# Side-chain choices in a minibinder against ribosomal protein uL5

This site asks a binder to cover exposed hydrophobic side chains and glycine-rich stretches of backbone while accommodating the lysines, arginine and polar groups around them. Burying nonpolar surface can pay, but any polar group stripped of water needs a new partner. The target is large ribosomal subunit protein uL5 from Bacteria candidate phyla, and the binder is a 65-residue, three-helix miniprotein. Nothing here has been measured: all structures and binding effects are computed.

Target sequence: MKKSELFAKLKDHLQLKNINQAPKVDKIIVSMGIGSLVTRKGHKDFEEFEKNLIRITGQKPVLVKSKKAISNFKLREGMPVMLKVTLRGARAYDFLDRFAKMVLPRIRDFSGISKKNFDPKGNLNLGLQNYNIFPELGVDDVNLPMGLQITVVSTAGTPDASQALLQEIGFIFK

Starting binder: DPDEQEALYYRGQFIIKFQIYQDAEGTEDGEIAKQTLIDAAEAYLEVVDSEEMKQEIREFLEELQ

The two are predicted to dock like this:
């Protein structure tokens, strides 16, 4: 979605005086917590999850390793704990369009996103218990169901401005 | 097994929030990240069935706060 289109749609609601005040999506962070598999099941092969994240984001994930041990949870320094994809620009907006229109409606009993999912800066944080709801993934692609966290970082600065931005993209709020 | 999947999900969320907190500690986002981690740890505590793990989560929360 172009900056000029967002400005025209949001101008009156957010009382924008010029196009540079229009909020925009900065980045999308897609995170999968694989450390639970490593610490609980001794899993060391993440090929399935990497392939599936490429399918749903179009981008290869980064393997994140723990910086500090958490001895209580059998997490050691250097242990793989997360797969992360950061989407920017056109890829971010394309992902959000598919996510709002094709993914979220597949959630059982979905009635809209809660405003409680915004942080004070207007960033949206959504947890998905099972990533099999992405239409890019077939039945045989998901052998081990995993959760995802989807974070939408924007320049909105407030929850109200972020909600207005995301509603224009196609998100439904309660 | 739905109960095991739920526990793995919340453990995964806890681990994600811990990594975010490690990165944000000492920055302007540190207190928000800390509270988010506390909330994730409390949510994980609610789904754990092992008394040993429950105690470990409680000790983590105590040390964090």
């Amino acid at each position: 979605m172009k900056k000029s289109e967002l400005f025209a749609k949001l101008k009156d609601h957010l009382q924008l005086k010029n196009i540079n005040q229009a909020p925009k999506v900065d980045k999308i962070i897609v995170s999968m917590g694989i450390g639970s598999l490593v610490t609980r099941k001794g899993h060391k092969d993440f090929e399935e999850f990497e392939k599936n994240l490429i399918r749903i984001t179009g981008q290869k994930p980064v393997l994140v390793k723990s910086k500090k041990a958490i001895s209580n949870f059998k997490l050691r320094e250097g242990m793989p704990v997360m797969l992360k994809v950061t989407l920017r620009g056109a890829r971010a907006y394309d992902f959000l369009d598919r996510f709002a229109k094709m993914v979220l409606p597949r959630i059982r009993d979905f009635s809209g996103i809660s405003k409680k999912n915004f942080d004070p800066k207007g960033n949206l944080n959504l947890g998905l218990q099972n990533y099999n709801i992405f239409p890019e993934l077939g039945v045989d692609d998901v052998n081990l169901p995993m959760g995802l966290q989807i974070t939408v970082v924007s320049t909105a600065g407030t929850p109200d401005a972020s909600q207005a931005l995301l509603q224009e993209i196609g998100f439904i709020f309660k | 097994d739905p109960d095991e999947q739920e526990a793995l999900y919340y453990r995964g969320q806890f681990i994600i929030k811990f990594q975010i907190y490690q990165d944000a500690e000492g920055t302007e986002d540190g207190e928000i990240a800390k509270q988010t981690l506390i909330d994730a740890a409390e949510a994980y505590l609610e789904v754990v069935d092992s008394e040993e793990m429950k105690q470990e989560i409680r000790e983590f929360l105590e040390e964090l706060q």

Each design is made from, and compared with, the best one so far, called the incumbent. Mutations always refer to the binder.

## Design 1: p.Gln22Trp

The p.Gln22Trp mutation scores below the starting sequence. Gln22, late in helix 1, rests against target Lys68. Tryptophan could in principle lie along a lysine side chain, but this complex cannot be modelled reliably, so poor accommodation of the bulky ring is only a guess.

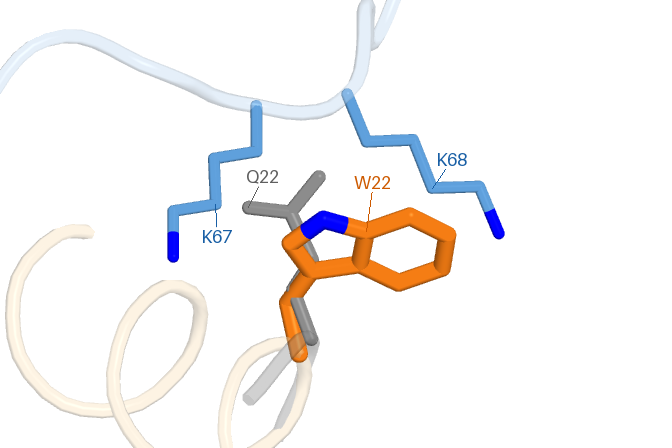
Close-up of p.Gln22Trp, with the old side chain gray, the new one orange, and target Lys67 and Lys68 blue. In every panel, a dashed line is a polar contact in that particular model; a bond that most other predictions lack is treated as absent in the text.

## Design 2: p.Asp23Tyr

The calculation strongly disfavors p.Asp23Tyr. Asp23, on helix 1, forms a salt bridge with target Lys67, which a neutral aromatic ring cannot replace. Losing that charge pair is a plausible cause, although the mutant has no trustworthy placement to inspect. The starting sequence remains the incumbent.

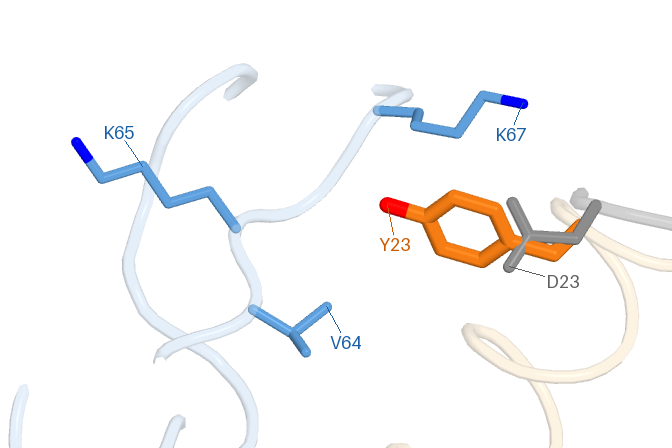
The p.Asp23Tyr site with target Val64, Lys65 and Lys67.

## Design 3: p.Gln19Val + p.Glu56Asn

Together, p.Gln19Val + p.Glu56Asn are predicted to improve binding greatly. On helix 1, Gln19 lies against target Val81, whereas the smaller valine only grazes target Val64, Val81 and Met82. On helix 3, Asn56 keeps the glutamate's contact with target Asn72, adds a hydrogen bond to its backbone and reaches target Phe73.

Nearby, binder Phe14 gains target Ile70 and binder Phe18 gains target Leu75, though binder Gln13 loses its hydrogen bond to target Gln149. Removing an amide from a greasy patch and securing the target loop could both help, but their contributions cannot be separated. Both mutations are carried forward.

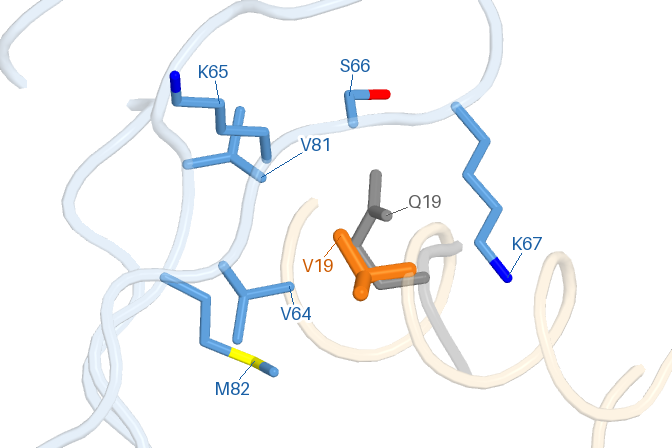
The p.Gln19Val site with target Val64, Ser66, Val81 and Met82.

## Design 4: p.Tyr9Ile

With p.Tyr9Ile, the design is predicted to bind much worse than the new incumbent. The Tyr9 ring extends from helix 1 across target Gly127, Leu128, Gln129 and Gly147. Glycines leave backbone exposed for a flat ring to cover, and branched isoleucine is probably a poor substitute. No dependable mutant complex is available to check this.

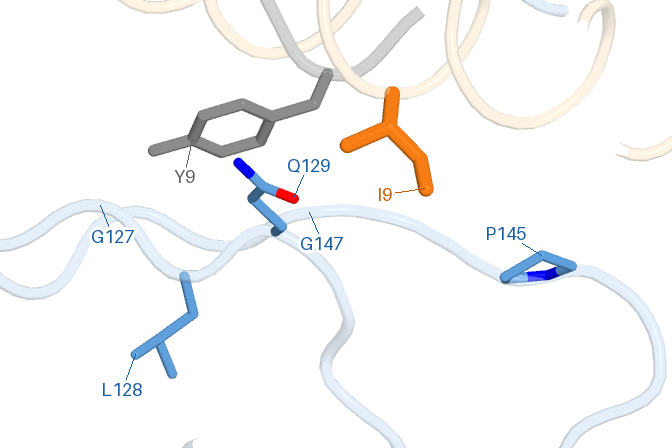
View of p.Tyr9Ile beside target Gly127, Leu128, Gln129 and Gly147.

## Design 5: p.Gly12Asn

The p.Gly12Asn mutation is computed to be highly unfavorable. Gly12, midway along helix 1, sits just within reach of target Gly33 and Ser36. Asparagine makes hydrogen bonds to the backbone of target Gly33, Gly35 and Ser36, but binder Arg11 and Ile15 lose their packing against target Ser36, and binder Ile16 loses target Ser31. The added side chain seems to disturb the seating of the helix more than its hydrogen bonds can repay.

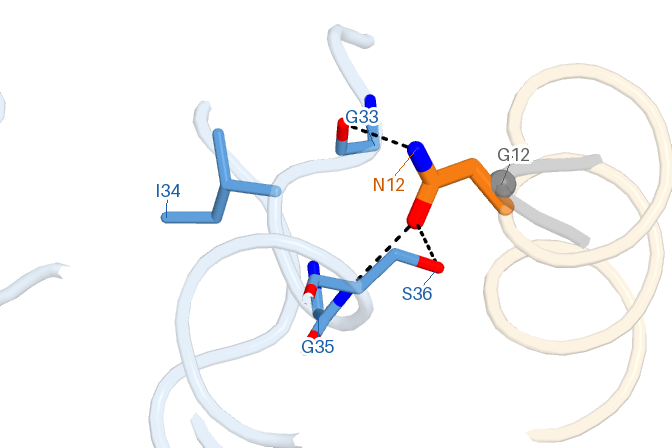
Target Gly33, Ile34, Gly35 and Ser36 around p.Gly12Asn.

## Design 6: p.Tyr9Ser + p.Gln13His

The helix 1 pair p.Tyr9Ser + p.Gln13His scores below the incumbent. Ser9 touches target Gln129 and hydrogen-bonds to its backbone, giving up the rest of the tyrosine's footprint. His13 settles against target Gly127, Leu148 and Gln149, which Gln13 only brushes, and bonds to the backbone of target Leu128. Histidine may partly make up for the missing ring, but neither mutation is tested alone.

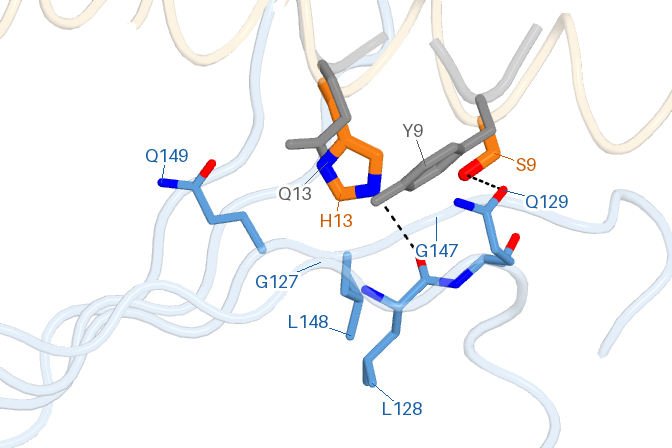
View of p.Tyr9Ser + p.Gln13His with target Gly127, Leu128, Gln129 and Gln149.

## Design 7: p.Phe18Tyr

Adding a hydroxyl through p.Phe18Tyr is predicted to impair binding. Phe18 on helix 1 contacts target Ile70 and Leu75, and tyrosine keeps only Ile70. Binder Phe14 also loses target Ile70, while binder Gln22 loses its hydrogen bond to target Ser66 and its packing against target Lys68. The longer, more polar side chain apparently unsettles its neighbors along this loop.

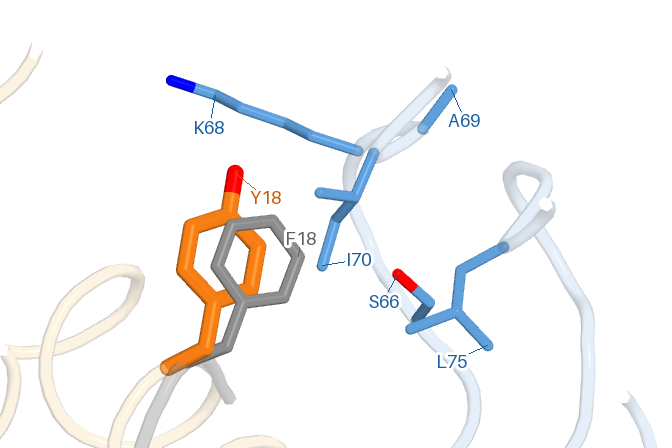
The p.Phe18Tyr site with target Ser66, Lys68, Ile70 and Leu75.

## Design 8: p.Met53Glu

The calculation disfavors p.Met53Glu. Met53 on helix 3 is among the hydrophobic residues surrounding target Phe73. Glutamate still touches that ring and adds a salt bridge to target Arg40. The new charge pair likely fails to cover the cost of partly dehydrating a carboxylate beside an aromatic ring.

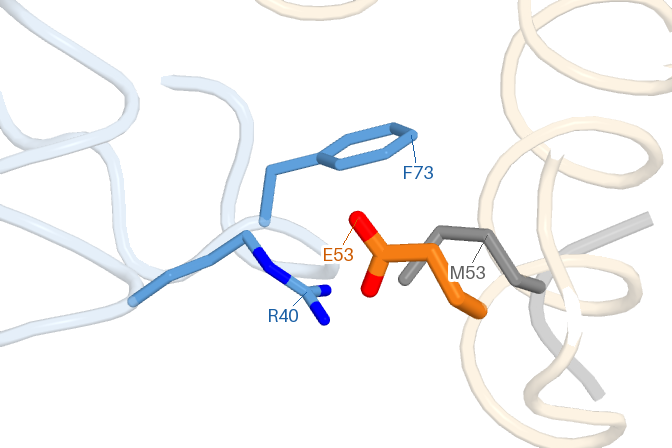
Target Arg40 and Phe73 beside p.Met53Glu.

## Design 9: p.Phe18Tyr + p.Ile32Gln

The combination p.Phe18Tyr + p.Ile32Gln scores far below the incumbent. Tyr18 again gives up target Leu75, with losses at binder Phe14 and Gln22. On helix 2, Gln32 touches target Pro120 just as isoleucine does. Since p.Phe18Tyr alone costs less, the glutamine appears to add a penalty, perhaps because a nonpolar side chain better suits the proline ring.

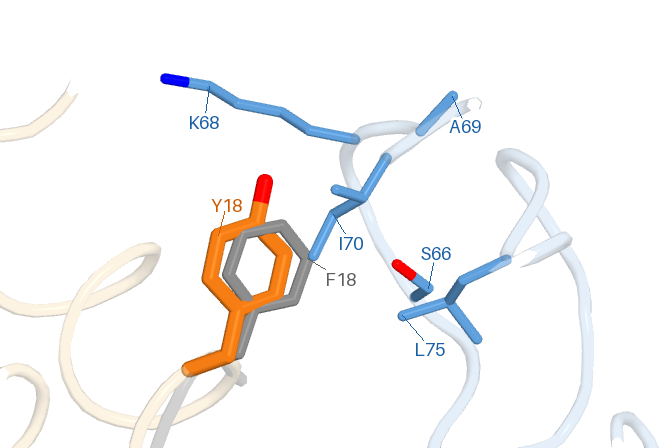
The p.Phe18Tyr mutation of this pair, with target Lys68, Ala69, Ile70 and Leu75.

## Design 10: p.Glu4Arg

Reversing a charge with p.Glu4Arg leaves predicted binding about the same. Glu4, at the start of helix 1, forms a salt bridge with target Lys41, and arginine puts a positive charge there instead. Water may screen this pairing, or shifts elsewhere, such as a new hydrogen bond from binder Glu59 to target Asn72, may compensate. The incumbent keeps Glu4.

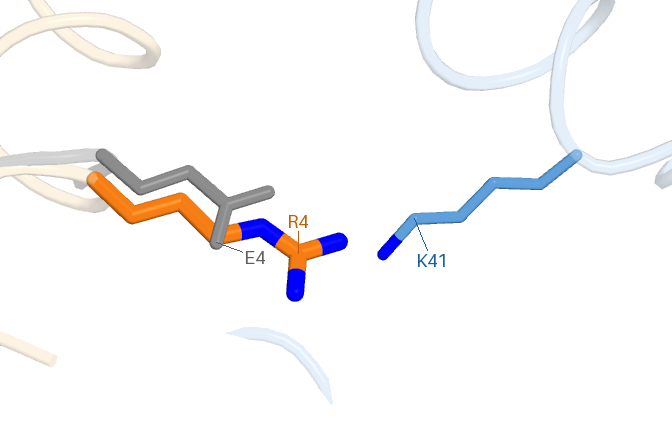
View of p.Glu4Arg next to target Lys41.

## Design 11: p.Arg11Glu + p.Ile16Arg

The design carrying p.Arg11Glu + p.Ile16Arg, both on helix 1, is predicted to bind far worse. Glu11 keeps the hydrogen bond to target Thr39 and gains a salt bridge with target Arg40, but loses the bond to the backbone of target Phe73. Ile16 covers target Ser31, Met32, Gly33, Met82 and Gln149; arginine hydrogen-bonds to Ser31 and Gln149 but leaves Met32 and Gly33. Burying a charge in this snug spot is a reasonable suspect, though either mutation could contribute.

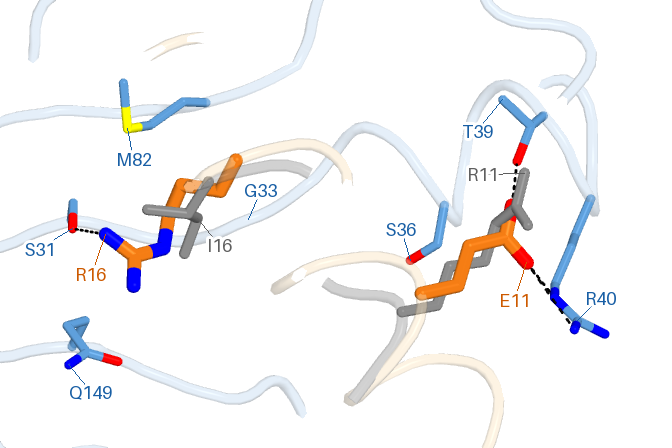
View of p.Arg11Glu + p.Ile16Arg with target Ser31, Thr39, Arg40, Met82 and Gln149.

## Design 12: p.Thr36Gln

The p.Thr36Gln mutation is favored by the calculation. Binder Thr36, on helix 2, has no persistent contact with the target, while the longer glutamine just reaches target Asp119 and Asn125. Such faint contacts do not explain the gain well. Glutamine generally suits a helix better than beta-branched threonine, which may contribute. This design becomes the incumbent.

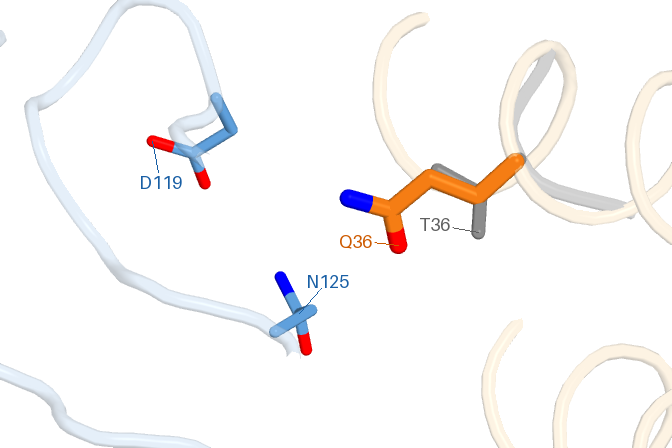
Target Asp119 and Asn125 near p.Thr36Gln.

## Design 13: p.Ile32Arg + p.Phe60Leu

Combining p.Ile32Arg + p.Phe60Leu is computed to be very unfavorable. In the incumbent, Ile32 spans target Asp119, Pro120 and Lys121; arginine forms a salt bridge with Asp119 but abandons the others. On helix 3, Leu60 retains target Phe73 but lacks the phenylalanine's contact with target Ile70, which binder Phe14 also loses. Thinner packing at either site, or both, probably outweighs the new charge pair.

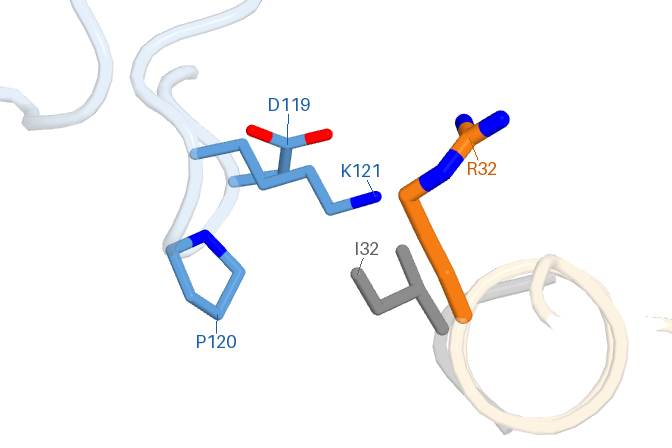
The p.Ile32Arg site with target Asp119, Pro120 and Lys121.

## Design 14: p.Ala7Leu + p.Arg11Gln

With p.Ala7Leu + p.Arg11Gln, the design scores about level with the incumbent. On helix 1, Leu7 brushes target Arg40, where alanine makes no lasting contact. Gln11 stays against target Ser36 but loses the arginine's contact with target Arg40 and its hydrogen bonds to target Thr39 and the Phe73 backbone. Either those bonds are worth little or the leucine offsets their loss. Neither mutation is kept.

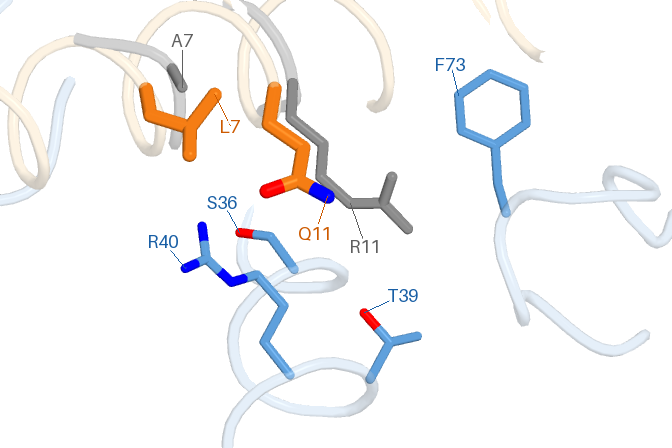
View of p.Ala7Leu + p.Arg11Gln with target Ser36, Thr39, Arg40 and Phe73.

## Design 15: p.Gly12Ile

The p.Gly12Ile mutation is predicted to impair binding severely. It places a branched side chain where glycine closely faces target Gly33 and Ser36, and no reliable bound arrangement emerges. Since polar asparagine and nonpolar isoleucine both fare badly here, lack of room is the simplest inference.

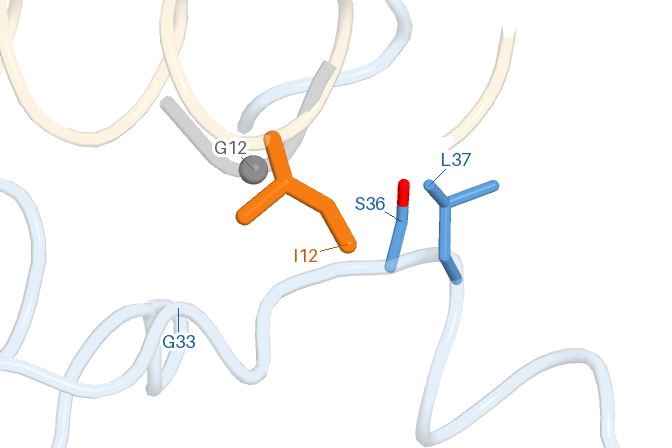
Target Gly33, Ser36 and Leu37 around p.Gly12Ile.

## Design 16: p.Gln13Arg + p.Phe18Ala

The calculation is roughly indifferent to p.Gln13Arg + p.Phe18Ala. Arg13 leans on target Gln149 more firmly than glutamine does. Ala18 gives up the ring's packing against target Lys68, Ile70 and Leu75, leaving only a glancing touch on Ile70, while binder Ile15 picks up target Ser36 and Leu75. Compensation is possible, but the ring is evidently dispensable in this combination. The incumbent stands.

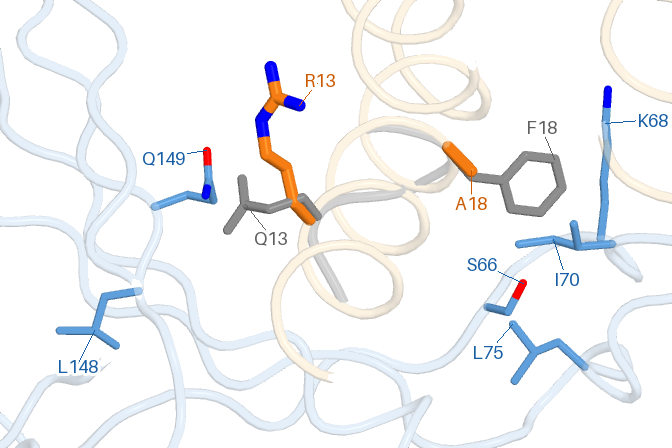
View of p.Gln13Arg + p.Phe18Ala with target Lys68, Ile70, Leu75 and Gln149.

## Design 17: p.Glu59Gln

Predicted binding is essentially unchanged by p.Glu59Gln. Acid and amide alike only skim target Asn72 from helix 3, suggesting that the charge here matters little. Glu59 is retained.

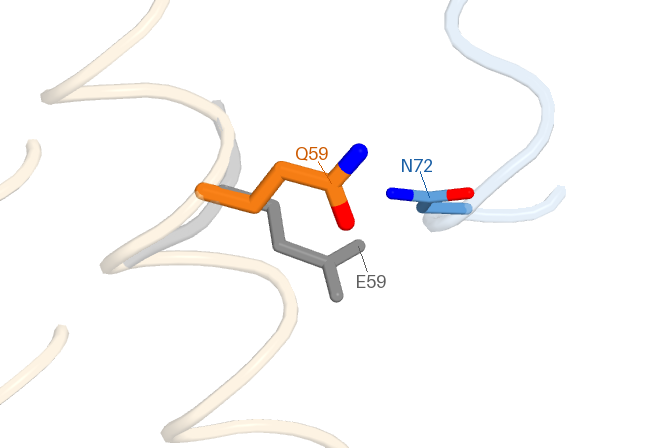
The p.Glu59Gln site beside target Asn72.

## Design 18: p.Ile15Leu

The p.Ile15Leu design scores above the incumbent. Ile15 on helix 1 contacts target Gly35 and Val81, and leucine keeps only Gly35. The gains appear elsewhere: binder Val19 now sits against target Ser66 and Val81, and the backbone of binder Leu8 hydrogen-bonds to target Ser36, although binder Asn56 loses target Phe73. Moving the side-chain branch away from the backbone may let the helix settle better. The mutation is carried forward.

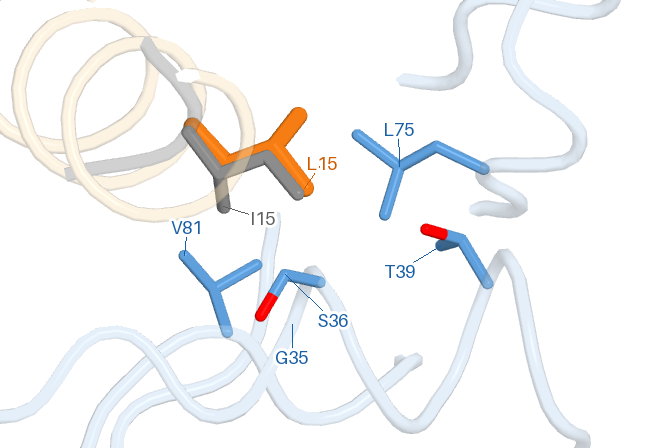
Target Gly35, Ser36, Thr39, Leu75 and Val81 around p.Ile15Leu.

## Design 19: p.Glu4Gln

The p.Glu4Gln mutation is computed to be about neutral. The salt bridge to target Lys41 gives way to a marginal contact. As with arginine at this position, the result suggests that the charge pair contributes little, and the incumbent is unchanged.

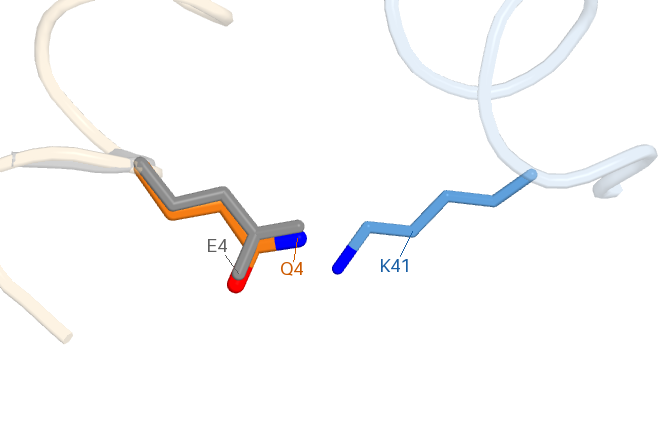
View of p.Glu4Gln next to target Lys41.

## The final design: p.Ile15Leu + p.Gln19Val + p.Thr36Gln + p.Glu56Asn

Design 18 is the best overall. It is predicted to bind far better than the starting sequence, and its interface is modelled with confidence.

Final binder: DPDEQEALYYRGQFLIKFVIYQDAEGTEDGEIAKQQLIDAAEAYLEVVDSEEMKQNIREFLEELQ

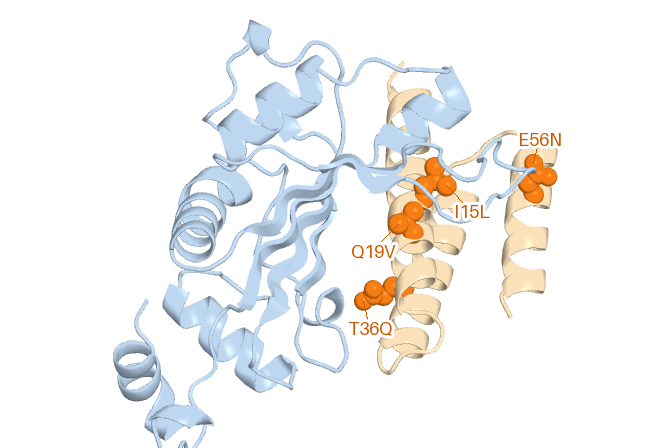
The whole final complex, with the target pale blue, the binder pale orange and side chains that differ from the start as orange spheres.

## What this target wants from a binder

The predictions favor a closely seated helix 1. That means glycine at binder position 12, opposite target Gly33 and Ser36, and a tyrosine ring at position 9 over target Gly127 and Gly147. Aliphatic side chains complete this face: leucine is preferred to isoleucine at 15, while support for binder Ile16 and Val19 comes only from paired mutations.

In the favored model, binder Phe14, Tyr44, Met53, Ile57 and Phe60 surround target Phe73, and binder Asn56 bonds to the adjacent backbone. On helix 2, the predictions favor nonpolar Ile32 against target Pro120, along with glutamine at 36. Binder Asp23, opposite target Lys67, looks worth keeping, whereas the charges at binder positions 4 and 59 appear negotiable.

The calculations argue against bulk at binder position 12, tyrosine at 18, tryptophan at 22, and charged replacements for hydrophobic interface residues. Several disfavored designs gain a hydrogen bond or salt bridge, so on this surface the predictions favor preserving close fit and nonpolar packing before adding polar contacts.